# Mutating a minibinder against an ABM domain-containing protein

The target is an ABM domain-containing protein from an unclassified Curtobacterium, and the sequence used may be just one domain of it.

Target sequence: MTELIVVVATLRPKQGSAEALSALVEQYVPVGQQDEGNLRYALHEAGEGILVMLEQWRDQQALEAHGANPAFTEFSTAAKDLLDGPLEVKVLRPRPLGDTAKGAL

Starting 80-residue minibinder: EEFLEELSDEELVALLMRFVFRIARYFGLGRVLGFYLYAPDPEDGYAEAVMYLENEEGIYEIDVTLDLEDGLEVEIEKIQ

A model of the two together, with the target as the first chain:
Amino acid sequence: MTELIVVVATLRPKQGSAEALSALVEQYVPVGQQDEGNLRYALHEAGEGILVMLEQWRDQQALEAHGANPAFTEFSTAAKDLLDGPLEVKVLRPRPLGDTAKGAL
Amino acid sequence: EEFLEELSDEELVALLMRFVFRIARYFGLGRVLGFYLYAPDPEDGYAEAVMYLENEEGIYEIDVTLDLEDGLEVEIEKIQ
């Protein structure tokens, strides 16, 4: 059985760049959703222009392929002048509990 | 040799991403807890990713840098 991978990616805009960053991310979302093994790719906002992507991948190899996809590297390069600091990525392994609809992503 | 001056920003990011996950495999059963991907800075000849990996021995911080003089450098530190 493959190990599902959940990702939390946080993008913090430079002062004055929140709208540009948001526009760039919005353009990328449907592209990222087409990567093989992507099960979820959902944009969220966390206040102060901070964006959070909640992702689910079939396995770690799918996440690796996503990171190596030229579309992702083009996106991350275009974002470089808009971000305040690094792209932050947390890689999580689900611990499903209780009702599947509520206890797993 | 000025290796980084011959790579585009996209190529630098792709190289860093490949090394982040390749290092996790080299540590065997370790799992990636997360990473920071810093934007490449071609003017300074520098690109960096910092990865956090956990195995049975603990948690490691792995700093992967590309710089003009030395190419690819990997620094590993056990932090827990």

The site combines a helical surface with the edge of a β-sheet. The binder's second helix lies against the target's helical residues between E64 and K80, while its first strand pairs with the target's L87, V89 and V91 through backbone hydrogen bonds.

All structures and binding effects here are computed and would need experiments to confirm them. Each variant mutates the running best, initially the starting binder, and is compared with it.

## E10P

Modelled in complex with the target, the E10P variant is seemingly a stronger binder. Proline touches the same target residues as glutamate did, T73, E74 and T77, although the binder's D9 loses its salt bridge to the target's K80. Removing an acid beside E74 may ease repulsion, and proline often suits a position this early in a helix. This variant becomes the running best.

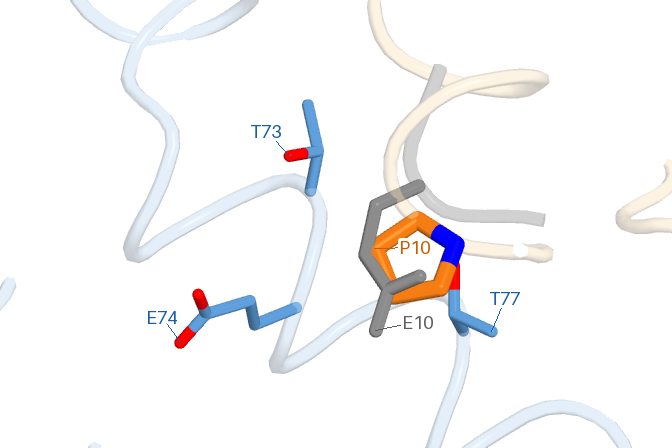
E10P beside target T73, E74 and T77, with the old side chain gray, the new one orange and target residues blue. Dashes in these pictures mark polar contacts in a single prediction; the text counts only contacts that most of the models share.

## R31E, V32I and Y38W

With these first-strand mutations, binding is expected to increase. The binder's R31 sat near a like charge, the target's R93, and glutamate makes that pairing a salt bridge. I32 still contacts target Q60 and V91, but its backbone hydrogen bond moves from Q60 to R93. Tryptophan takes over tyrosine's contact with target P86. Charge reversal is an appealing explanation, though no mutation is isolated. All three carry forward.

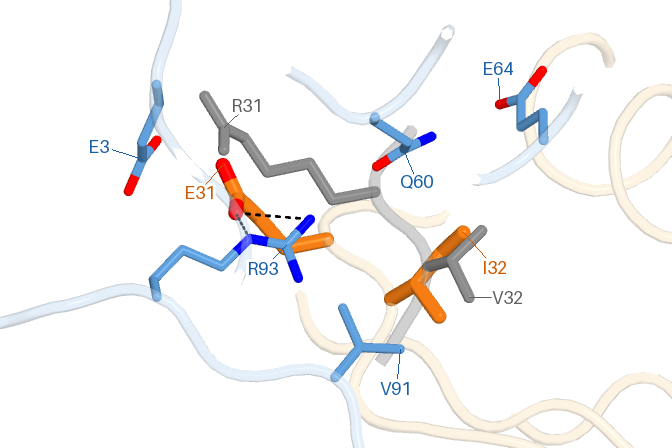
R31E and V32I with target Q60, V91 and R93.

## K78Q

The predicted effect of K78Q on binding is positive. Neither lysine nor glutamine at this fourth-strand position steadily touches the target. A backbone hydrogen bond appears between binder A39 and target K80, but the contacts do not reveal how the mutation would cause it. K78Q is kept.

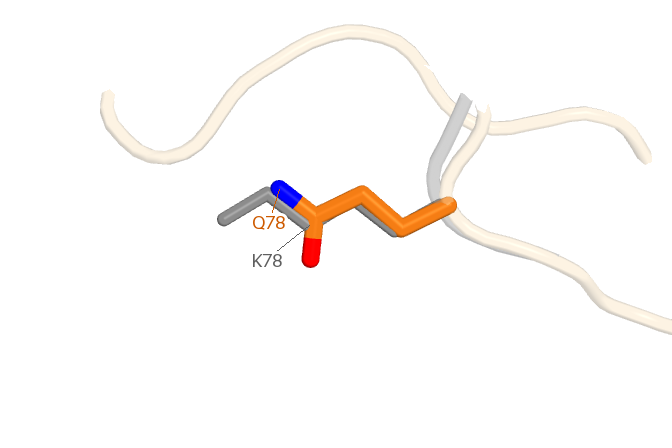
K78Q, with no target residue close enough to draw.

## F35L and L37I

With F35L and L37I, predicted affinity falls. Both strand positions keep their backbone hydrogen bonds, and I37 rests on target F72 and L87 as leucine did. L35, however, loses phenylalanine's packing against target V89, suggesting that the smaller side chain covers it less well. The running best is unchanged.

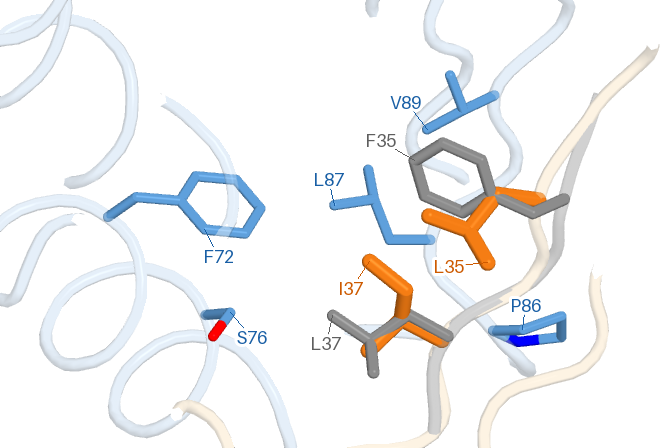
F35L and L37I with target F72, L87 and V89.

## Y36L

If Y36L is tested, it is predicted to come out far behind the running best. Leucine still meets target P86 and E88, while binder A39 loses its hydrogen bond to target K80. Tyrosine's broad ring may fit this surface better, since aromatic rings stack well on proline. Y36 stays.

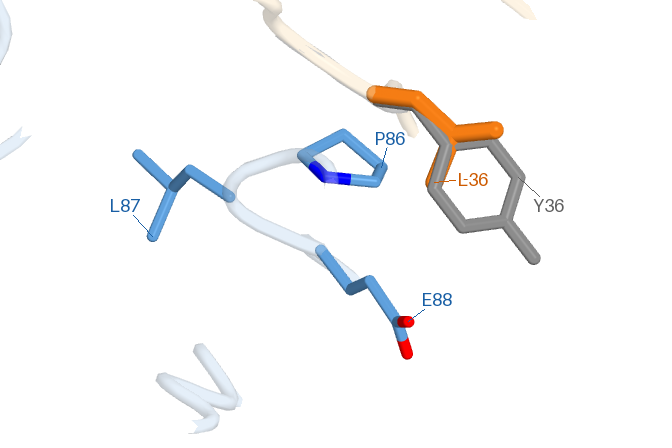
Y36L beside target P86, L87 and E88.

## L33D, F35L and A39T

This variant is seemingly a much weaker binder in the model. D33 keeps its backbone pairing with target V91 and adds a salt bridge to R93, but L35 again lacks packing on V89. In the following loop, T39 touches target S76, T77 and K80 without alanine's backbone hydrogen bond to K80. The new salt bridge apparently cannot offset the costs, which may include replacing a hydrophobic strand residue with a charge. Nothing carries forward.

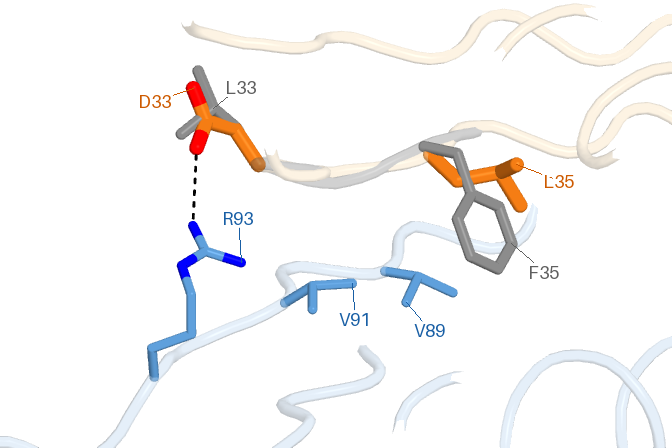
L33D and F35L with target V89, V91 and R93.

## P10Y, V13Q and P40Y

Once these mutations are made, binding is expected to decrease sharply. Previously, binder P10 and V13 both lay against target T73, while loop residue P40 only grazed K80. The variant cannot be placed reliably, so its new contacts are unknown. Larger side chains might crowd the helical interface, or losing prolines might loosen the binder. It is discarded.

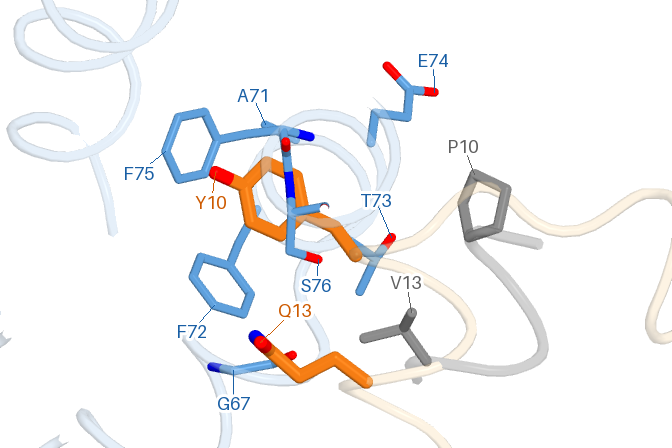
P10Y and V13Q, overlaid on the earlier design's pose, near target T73, E74 and S76.

## P40D

The computed effect of P40D is strongly negative. Aspartate, like proline, hardly reaches target K80 and forms no salt bridge. Elsewhere, binder A39 and I32 lose their backbone hydrogen bonds to target K80 and R93, respectively, and I32 leaves Q60. Proline may hold the loop in a shape that seats the whole strand. P40 stays.

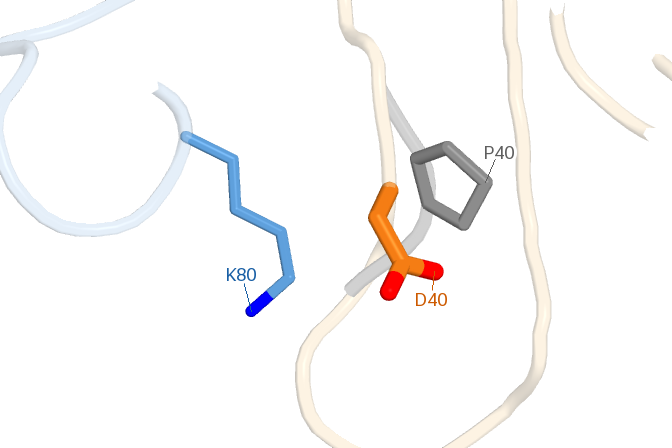
P40D near target K80.

## Y36R, L37H and D41R

With these mutations, predicted affinity drops steeply. Binder Y36 had covered target P86 and E88, L37 had nestled against F72 and L87, and D41 had only brushed K80. No dependable pose emerges. Putting polar side chains on largely nonpolar contacts is a plausible cause, but the mutations cannot be separated. The running best stands.

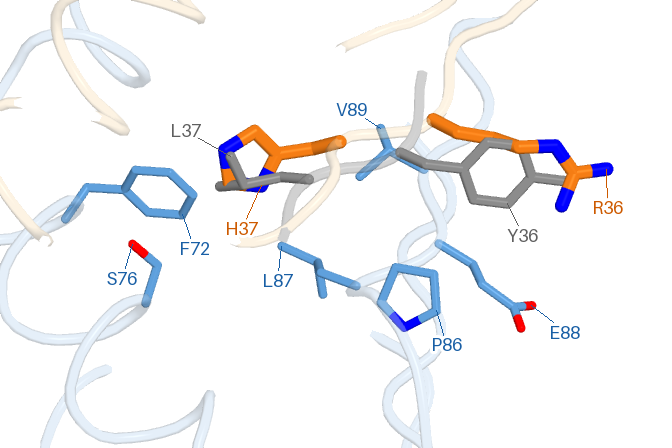
Y36R and L37H with target F72, P86, L87 and E88.

## G34S and A39P

The models suggest that this variant should come out ahead of the running best. S34, like glycine, only skims the target strand. P39 retains the backbone hydrogen bond and packing with target K80 and also reaches S76. Binder F35 gains contact with target V91, while L37 loses its packing on L87. Both mutations restrict backbone freedom, which may help hold the binding shape, and both are kept.

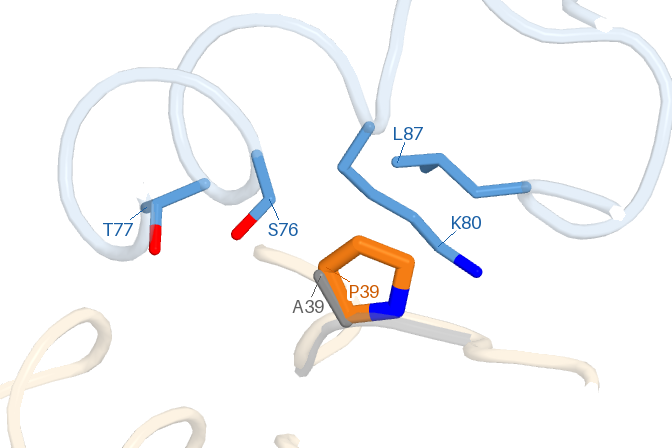
A39P with target S76, T77 and K80.

## F21N and E31M

In the modelled complex, this variant appears to bind far more weakly. Helix residue N21 still touches target E64, and M31 still touches R93. New hydrogen bonds form to target Q60 and K90, but binder F35 loses target V91 and binder P42 loses target D81. Giving up an aromatic ring and an acid near R93 may matter, though the contacts leave the cause unclear. Neither mutation is retained.

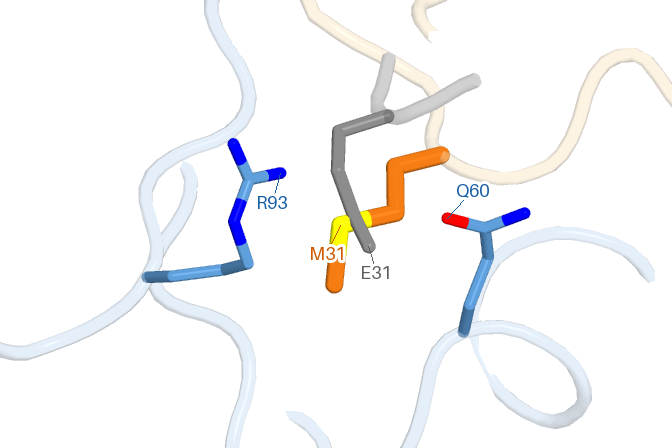
E31M with target Q60 and R93.

## F3D, V13N and A14Q

With these mutations in place, binding is expected to improve. Position 3, in the first helix, has no steady target contact either way. In the second helix, V13 and A14 simply lay against target T73 and A68, respectively. N13 now hydrogen-bonds to the backbone of T73 and to S76 and T77, while Q14 bonds to the backbone of A68 and touches T73. These amides plausibly suit the polar surface, even though binder P10 loses target T73 and binder R18 loses target A68. The trio becomes part of the running best.

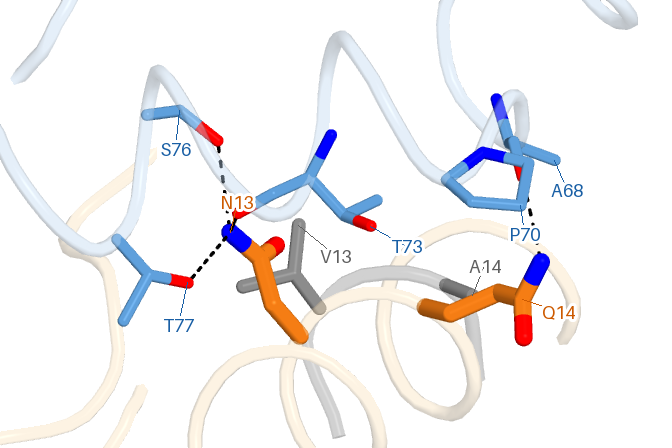
V13N and A14Q with target A68, T73, S76 and T77.

## F35L and M51I

The predicted effect of this pair is heavily negative. L35 once more keeps its backbone pairing but loses packing on target V89. Position 51, in the second strand, makes no steady target contact before or after. Binder I32 also loses target V91, and binder D41 approaches the like-charged target D81. Every variant containing F35L has fared worse, which casts suspicion on it without isolating it. The pair is dropped.

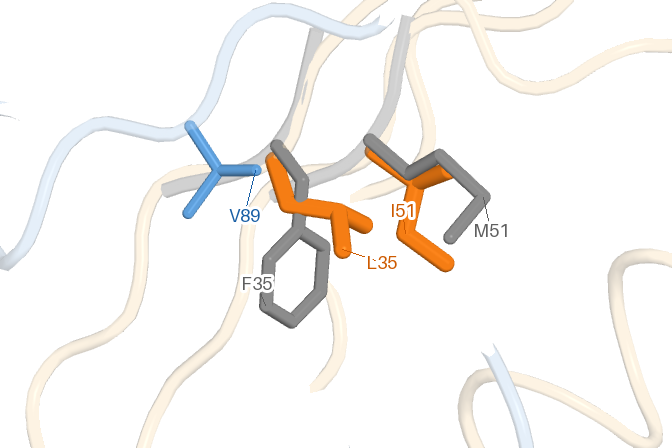
F35L beside target V89.

## D9G, F35E and P40E

With these mutations, computed affinity falls a long way. Binder D9 and P40 had only marginal target contacts, whereas F35 both paired with and covered target V89. The variant has no trustworthy pose. A charge facing valine, a flexible glycine in a helix and a lost loop proline could each contribute. The running best remains.

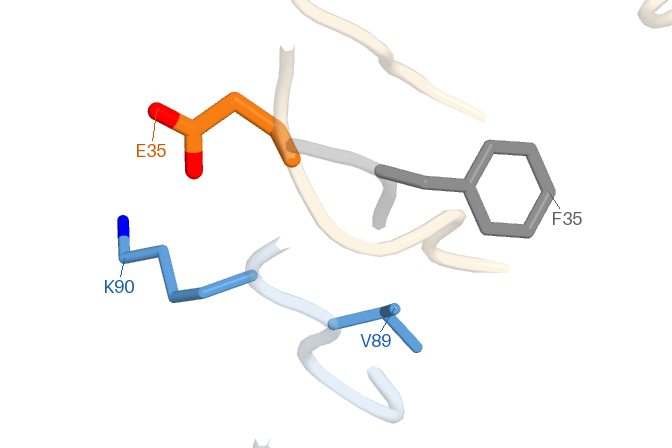
F35E, overlaid on the earlier design's pose, near target V89 and K90.

## M17L, R25K and E31F

If tested, this variant is predicted to trail the running best. L17 touches target F72, where methionine touched G67. K25 loses arginine's salt bridge to target E64. F31 spreads over target I5, V91 and R93, ending glutamate's like-charge encounter with E3 but also its salt bridge to R93. The added packing seemingly does not repay the lost charge pairs, and the variant is set aside.

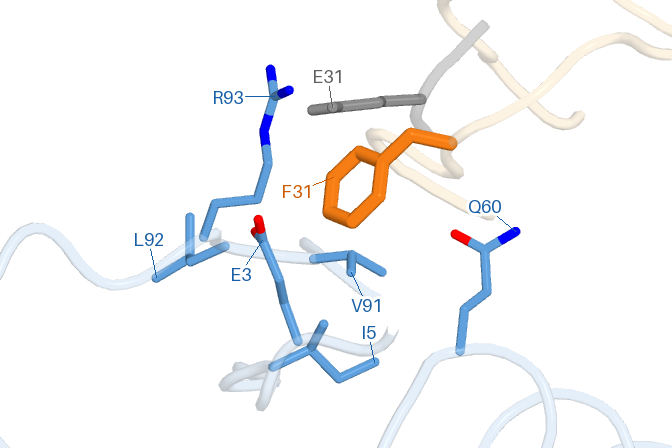
E31F with target E3, I5, V91 and R93.

## E31D, I32F and P39I

This variant is predicted to be a far weaker binder. Before mutation, binder E31 and I32 engaged target R93 at one end of the strand, and P39 held K80 beyond the other. No reliable complex is obtained. A shorter acid, a bulkier ring and a less rigid loop might disturb both ends together. None is adopted.

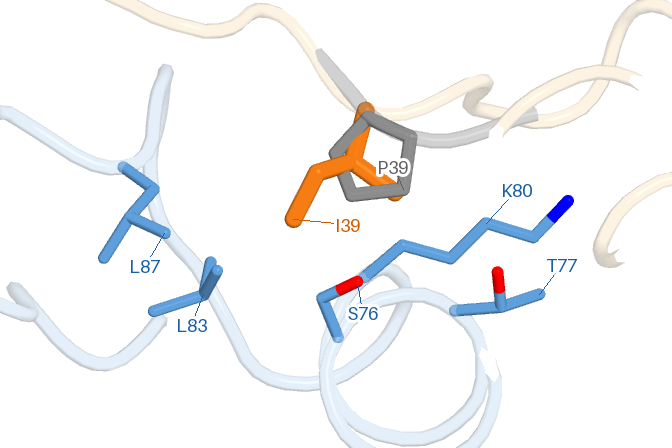
P39I with target S76, T77 and K80.

## What this target wants from a binder

The overall best design carries F3D, E10P, V13N, A14Q, R31E, V32I, G34S, Y38W, A39P and K78Q. It has a confidently modelled interface and is predicted to bind far better than the starting design.

Final sequence: EEDLEELSDPELNQLLMRFVFRIARYFGLGEILSFYLWPPDPEDGYAEAVMYLENEEGIYEIDVTLDLEDGLEVEIEQIQ

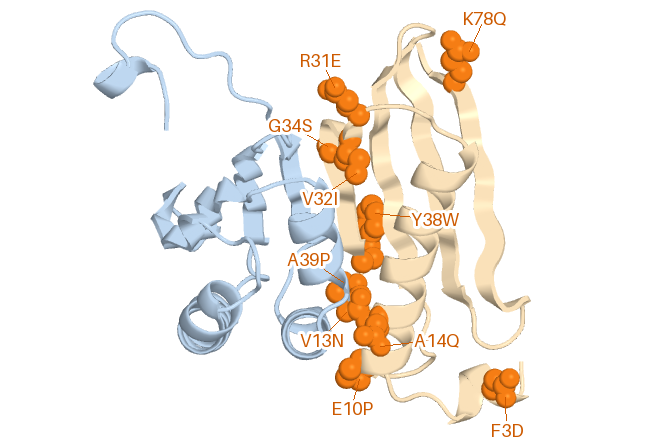
The final complex, with the target pale blue, the binder pale orange and side chains that differ from the start as orange spheres.

The predictions favor a strand whose positions 33, 35 and 37 pair with the backbone of target V91, V89 and L87. They favor hydrophobic side chains there, especially phenylalanine at 35, and aromatics at 36 and 38 over target P86. Glutamate at 31 complements target R93, isoleucine at 32 covers target Q60 and V91, and prolines at 39 and 40 appear to support the loop near target K80.

On the binder's helix, the models prefer proline at 10 and hydrogen-bonding amides at 13 and 14, while retaining M17 against target G67 and F21 and R25 against target E64.

The predictions argue most directly against Y36L and P40D, each tried alone. Combined variants also caution against shrinking F35, putting charges at 33, 35 or 36, and trading salt bridges for extra packing.